# Reading a Minibinder Interface, One Side Chain at a Time

The surface our binder covers is built from target helices, a short stretch of strand and a loop. It is rich in charged side chains, with histidines and a few nonpolar residues among them. The target is an amino acid permease-associated region from Euzebya, possibly a single domain of the protein, and the binder is a 66-residue miniprotein with two helices.

Target sequence: MPRYLVVANLTLGGEHLLEVLRERAEDPEARFHVLAPTSAAPDGFHMHDEEEATIDAHRRLKESMRRFGELGVKEVTGELGSSRPNDAIGDVIRANSHDTFDEIILSTLPAGPSKWIAMDLPRRVERSHGIPVTHLEAPKS

Starting binder: DERRRALRRAKNEYRSKTLDILIAIREKPRRSKDPKAKERYKALFKTVKFIYRLFLALFDALLEAQ

Predicted starting complex, target first:
């Protein structure tokens, strides 16, 4: 049974991501685990900005999980993660060593604004964990 | 191990349910025309947010103590 780790935050609501997940959902035994990296714990009282970003990410995560569940897959689960996406991905993979992922679908903003592309995240993740990474860039608006 | 995974699941569940509560509190002022109710919901939001951060820090400390 294929298990997919879907990594996204601002692009969770995008049609480009849903379309790819619909293709994976042609196998009804597919399982999705959705990881939304968020802001790191504050180094002080930046509670307003960081908390609002976390609440917004949680809202996006819940909305996307409902939409992905409508694709008819076996299971949709999800969690928020560290604001450092490589750490967030590593944490999830380590927590799932007994039920591993077959593919990581990494959904990013376009190359210009995407900090994840600037840090070469898709290649770093694939190299670190040996799991195939499918990188999806959101279309420019 | 199993204890670490169970603690991590408990943290994730607490985080998810508490963020649902924060969202509900944030949405309630948009439905009310009473300005005193809006101030009470703002104060409640701040209080729940403060408790939320304290308990997340507790969960993180427990996970690190593994």
């Amino acid at each position: 049974m294929p298990r997919y780790l879907v990594v996204a935050n601002l692009t969770l609501g995008g049609e480009h991501l849903l379309e790819v997940l619909r293709e994976r959902a042609e196998d009804p035994e597919a399982r999705f685990h959705v990881l939304a990296p968020t802001s790191a714990a504050p180094d002080g009282f930046h509670m307003h900005d960081e908390e609002e970003a976390t609440i917004d990410a949680h809202r996006r995560l819940k909305e996307s999980m409902r939409r992905f569940g409508e694709l008819g897959v076996k299971e949709v689960t999800g969690e928020l993660g560290s604001s450092r996406p490589n750490d967030a991905i590593g944490d999830v993979i380590r927590a799932n060593s007994h039920d591993t992922f077959d593919e990581i679908i990494l959904s990013t903003l376009p190359a210009g604004p995407s900090k994840w592309i600037a840090m070469d995240l898709p290649r770093r993740v694939e190299r670190s964990h040996g799991i195939p990474v499918t990188h999806l860039e959101a279309p420019k608006s | 191990d199993e204890r670490r995974r169970a603690l991590r699941r408990a943290k994730n569940e607490y985080r998810s349910k508490t963020l649902d509560i924060l969202i509900a509190i944030r949405e309630k002022p948009r439905r009310s025309k009473d300005p005193k109710a809006k101030e009470r919901y703002k104060a409640l939001f701040k209080t729940v947010k403060f408790i939320y951060r304290l308990f997340l820090a507790l969960f993180d400390a427990l996970l690190e103590a593994q």

All structures and binding outcomes here are computed predictions, and none has been measured. Each round is compared with the parent sequence, meaning the best design so far.

## 1. L19W

Leu19, in the binder's first helix, rests against target Thr54 and His58. Replacing it with tryptophan has a large negative predicted effect, and the parent sequence stays.

The variant yields no reliable model of the complex, so we cannot inspect its contacts. A plausible inference is that the bulky indole does not fit where leucine lies against the target helix.

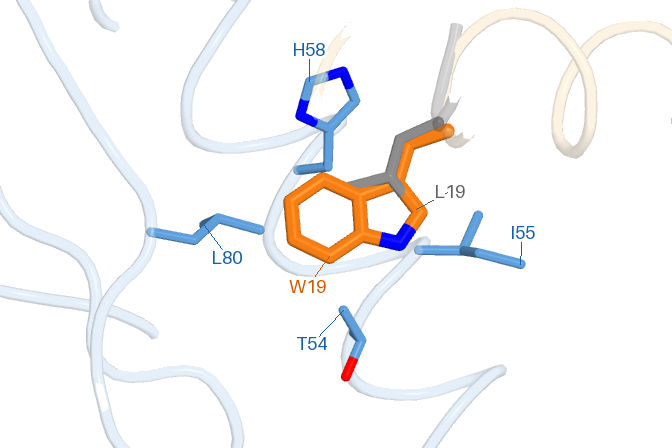
L19W near target Thr54, Ile55, His58 and Leu80, with the old side chain in gray, the new one in orange and target residues in blue. Dashes in these pictures mark polar contacts in a single prediction; the description keeps to bonds found in a majority of the models.

## 2. R4F and R8H

Both changes fall early in the first helix. Arg4 has no stable contact, while Arg8 forms a salt bridge with target Glu79 and touches Ala95. Together they are predicted to strengthen binding, and the variant becomes the parent sequence.

Phe4 lies against target Asp91, Arg94 and Ala95. His8 hydrogen-bonds to Glu79 and contacts Asp91 and Ala95. Both binder termini also reach target Arg94, although binder Ser16 loses a hydrogen bond to His58. The rings probably cover this patch better than flexible arginines, but this round cannot divide the credit.

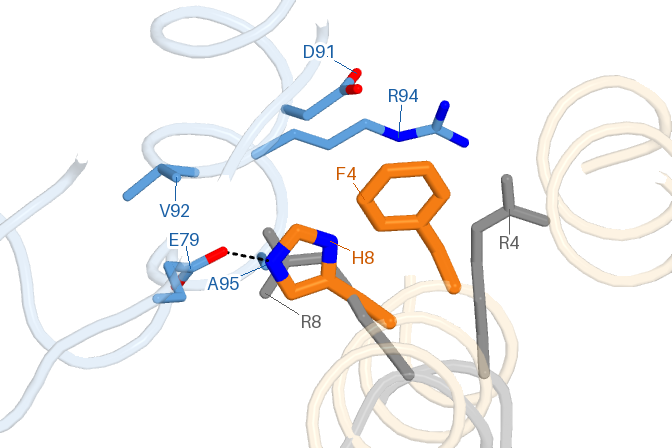
R4F and R8H with target Glu79, Asp91, Val92, Arg94 and Ala95.

## 3. K49F

In the binder's second helix, Lys49 touches only target Glu51. With phenylalanine here the predicted effect is positive, and the change is carried forward.

The ring contacts target Met47, Glu50, Glu51 and Thr54. Nearby, binder Phe45 and Lys46 engage Glu51, Tyr52 reaches Thr54, and Arg53 gives up its salt bridge to Glu51. Even glutamates have nonpolar stems, which likely help form a platform for the ring.

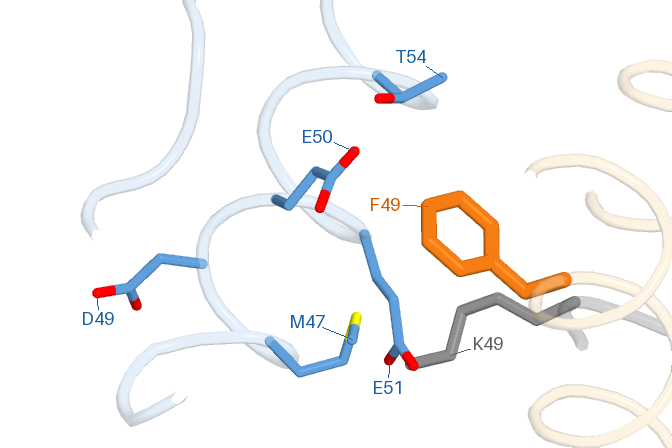
K49F with target Met47, Glu50, Glu51 and Thr54.

## 4. R15Q

Arg15, in the first helix, leans on target Leu80 and hydrogen-bonds to its backbone. Glutamine leaves predicted binding about the same, so we keep the parent sequence.

Gln15 retains the Leu80 contact without the hydrogen bond, suggesting that neither that bond nor the positive charge contributes much.

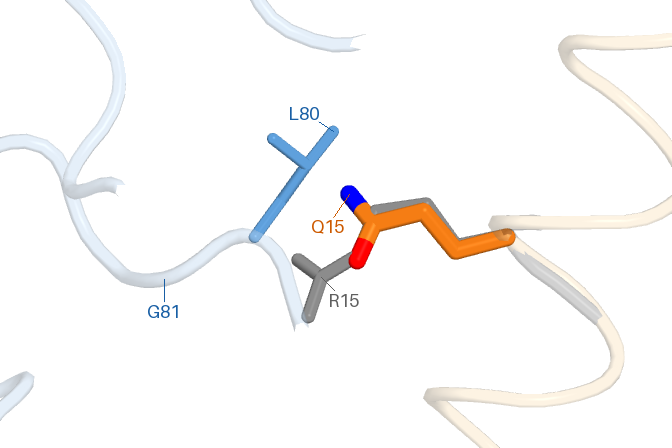
R15Q beside target Leu80 and Gly81.

## 5. F45L

Phe45, in the second helix, sits against target Glu51 and Ile55. Substituting leucine is predicted to weaken binding, and the change is dropped.

Leu45 only grazes Glu51, and binder Lys46 loses its salt bridge to that residue. Being hydrophobic is apparently not enough here: leucine seems to lack the ring's reach.

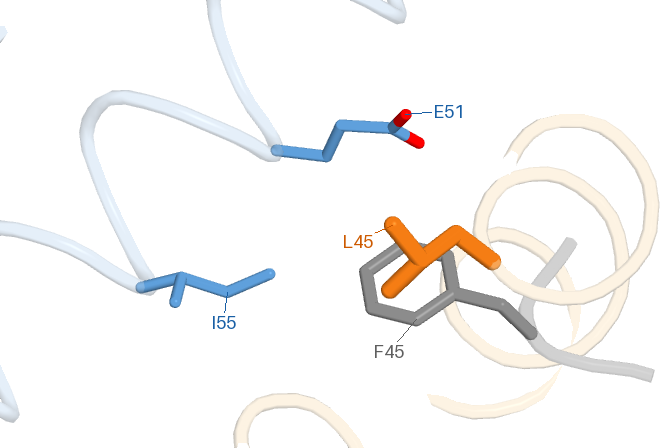
F45L with target Glu51 and Ile55.

## 6. R53K

Arg53, further along the second helix, touches target Met47 and forms a salt bridge with Glu50. The predicted effect of lysine is neutral, and the parent sequence stands.

Lys53 preserves the salt bridge but loses Met47. Either positive side chain appears able to serve this acidic site.

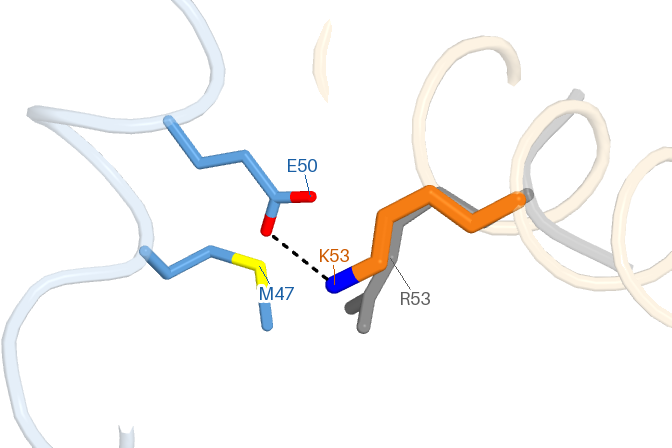
R53K with target Met47 and Glu50.

## 7. H8R

His8 hydrogen-bonds to target Glu79 and also touches Asp91 and Ala95. Restoring the original arginine, with Phe4 still present, has a negative predicted effect. Histidine stays.

Arg8 makes a salt bridge with Glu79 and contacts Val92 and Ala95, but neither it nor Phe4 touches Asp91. This reversal isolates a contribution from His8, whose compact ring may fit better beside Phe4. A salt bridge is not automatically preferable to a hydrogen bond.

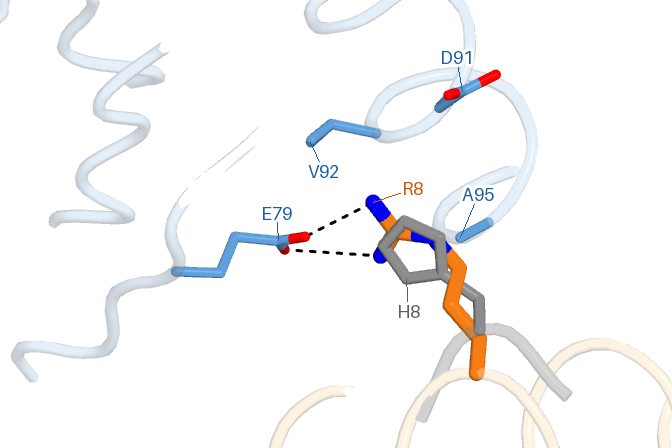
H8R with target Glu79, Asp91, Val92 and Ala95.

## 8. Y52F

Tyr52, in the second helix, rests on target Thr54, and phenylalanine removes its hydroxyl group. Predicted binding is essentially unchanged, so the parent sequence is retained.

Phe52 hardly reaches Thr54, while binder Phe45 loses Ile55 and Phe49 loses Thr54. The contacts do not explain why these losses are tolerated.

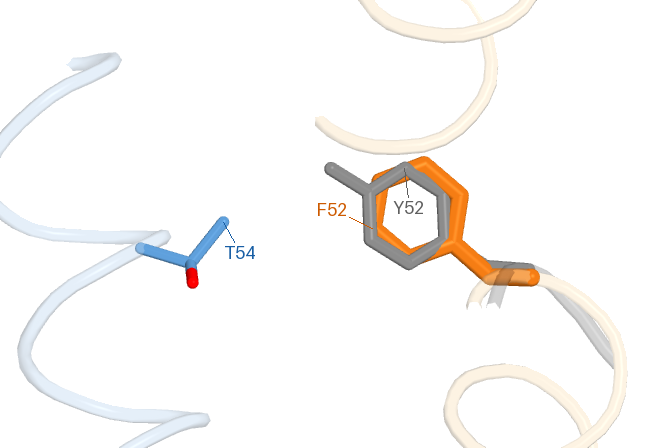
Y52F next to target Thr54.

## 9. F4W

Phe4 covers target Asp91, Arg94 and Ala95. Enlarging it to tryptophan has no clear predicted effect, and phenylalanine stays.

Trp4 touches the same residues, with small contact losses elsewhere. This position near the end of the helix seems to have room for a larger ring without rewarding it.

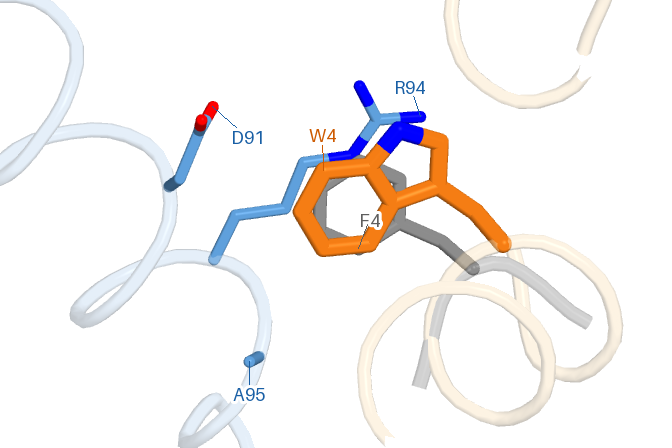
F4W with target Asp91, Arg94 and Ala95.

## 10. F49Q

Phe49 spans target Met47, Glu50, Glu51 and Thr54. A change to glutamine is predicted to weaken binding and is not kept.

Like the original lysine, Gln49 touches only Glu51, and the neighboring contacts gained in round 3 disappear. Since both flexible polar residues fare worse, the benefit of phenylalanine probably comes from its broad ring rather than from removing a charge.

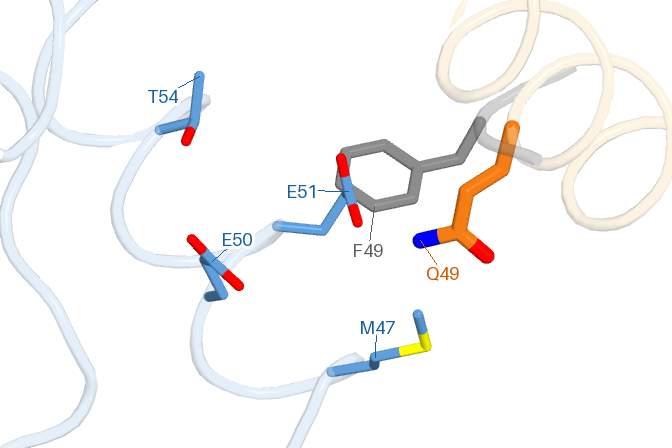
F49Q with target Met47, Glu50, Glu51 and Thr54.

## 11. K11R and R53K

Lys11, in the first helix, has no lasting target contact, while Arg53 engages target Met47 and Glu50. For this pair of swaps the predicted effect is neutral, and neither is adopted.

Arg11 just brushes target Asp91, and Lys53 again holds the Glu50 salt bridge. As R53K was also neutral alone, K11R appears to add little.

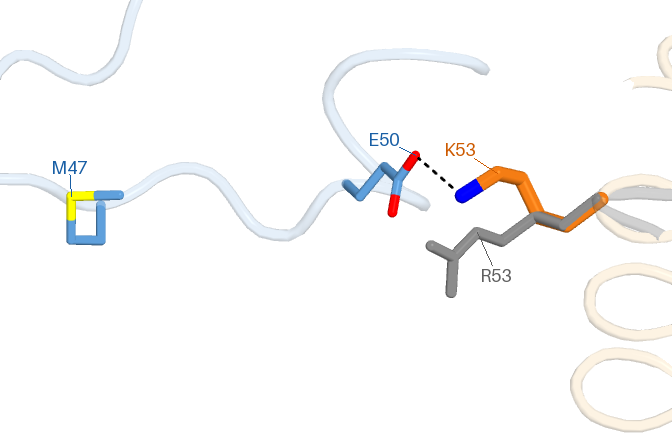
R53K with target Met47 and Glu50.

## 12. F4H and R5Y

Phe4 lies on target Asp91, Arg94 and Ala95. Its neighbor Arg5 touches Ala95 and His98 and hydrogen-bonds to Ser97 in the target loop. Changing both has a negative predicted effect, so the parent sequence remains.

His4 keeps only Arg94, and Tyr5 makes just a glancing contact with Ala95. Reduced coverage of this patch is the likely cause, though we cannot assign it to either change.

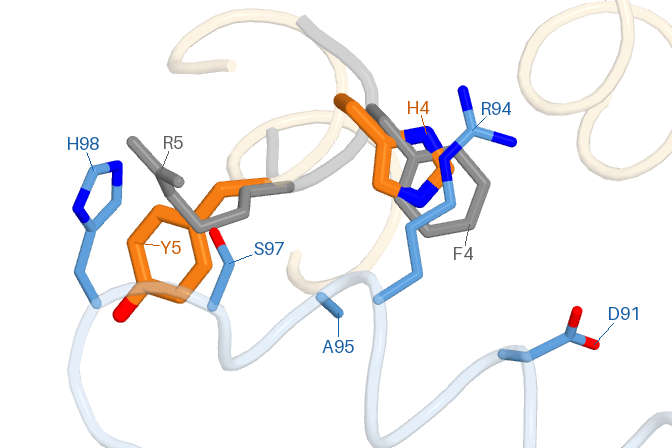
F4H and R5Y with target Asp91, Arg94, Ala95, Ser97 and His98.

## 13. L19V

We return to Leu19, against target Thr54 and His58, this time substituting valine. Predicted binding holds about level, and leucine is retained.

Val19 maintains both contacts. Taken with round 1, this suggests a space that accepts modest aliphatic side chains but has an upper size limit.

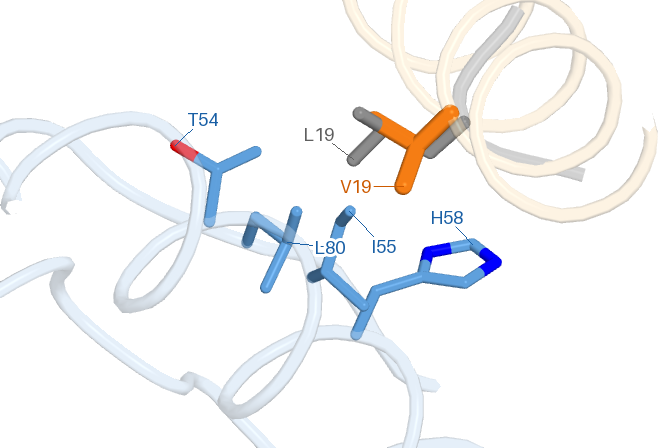
L19V near target Thr54, Ile55, His58 and Leu80.

## 14. N12E and R26L

In the first helix, Asn12 hydrogen-bonds to target Glu79, while Arg26 pairs with Glu52 but lies near the like-charged Arg59. The combined predicted effect is neutral, leaving the parent sequence in place.

Glu12 puts a negative charge beside Glu79, and binder Arg15 loses its hydrogen bond to Leu80. Leu26 trades both electrostatic interactions for contact with Ile55. A gain may offset a loss, or both changes may matter little.

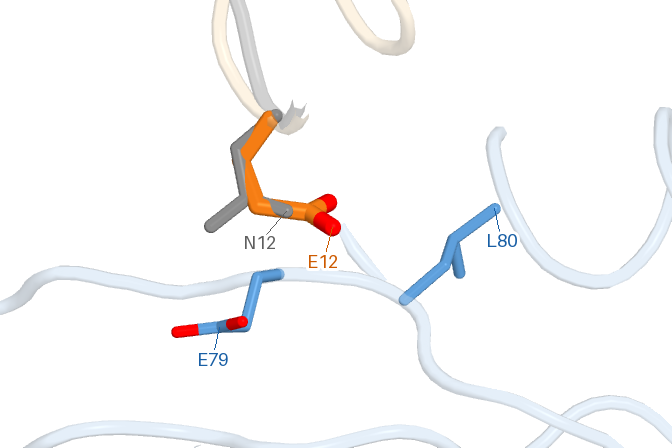
N12E with target Glu79 and Leu80.

## 15. I23V and R31S

Ile23 contacts target Ile55, whereas Arg31, later in the first helix, has no regular partner on the target. Shortening both makes no appreciable difference to predicted binding, and neither change is kept.

Val23 still meets Ile55, and Ser31 has no stable contact either. The nonpolar pairing apparently survives with one carbon fewer.

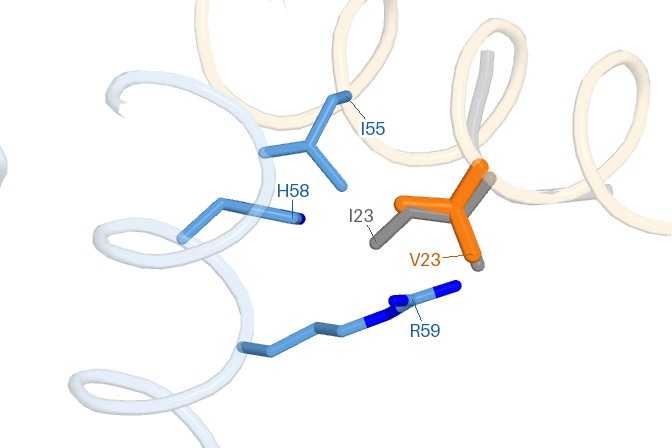
I23V near target Ile55, His58 and Arg59.

## 16. D20W

Asp20, in the first helix, hydrogen-bonds to target His58 and forms a salt bridge with Lys62. Tryptophan here is predicted to weaken binding, so aspartate stays.

Trp20 finds no stable contact. Two polar interactions are lost and the ring replaces neither, which probably accounts for the result.

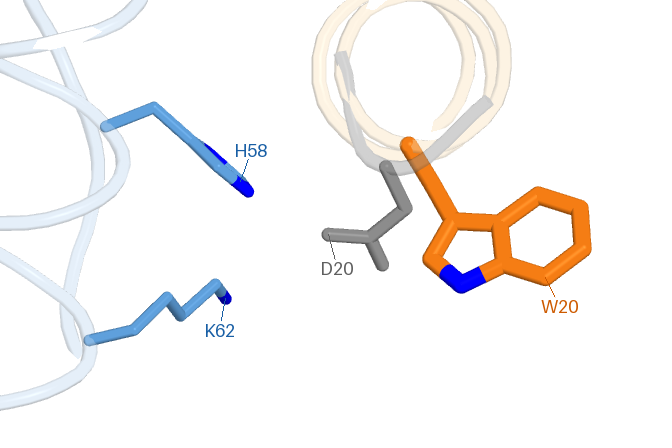
D20W with target His58 and Lys62.

## What this target wants from a binder

The best design overall is the one from round 3, carrying R4F, R8H and K49F. Its predicted binding is far stronger than that of the start, and its interface is modelled with confidence.

Final binder: DERFRALHRAKNEYRSKTLDILIAIREKPRRSKDPKAKERYKALFKTVFFIYRLFLALFDALLEAQ

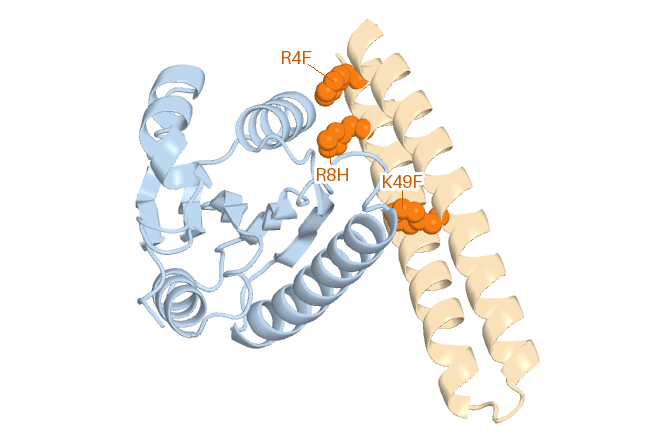
The whole final complex, with the target in pale blue, the binder in pale orange and the side chains that differ from the start as orange spheres.

The predictions favor rings on two target patches. Around Glu79, Asp91, Arg94 and Ala95, they favor histidine at binder position 8, accompanied by phenylalanine or tryptophan at 4 and arginine at 5. Along the target helix from Met47 to Ile55, they favor phenylalanine at binder positions 45 and 49.

Between these patches, the models support a modest aliphatic residue at binder position 19 and aspartate at 20, facing target His58 and Lys62. Either positive side chain tried at 53 suits target Glu50, while positions 11, 15, 23, 31 and 52 tolerate the substitutions tested.

The predictions argue against tryptophan at 19 or 20, arginine at 8, leucine at 45, lysine or glutamine at 49, and the combination of His4 with Tyr5. Even on this highly charged surface, they favor well-placed rings, provided there is room for them and useful polar contacts are preserved.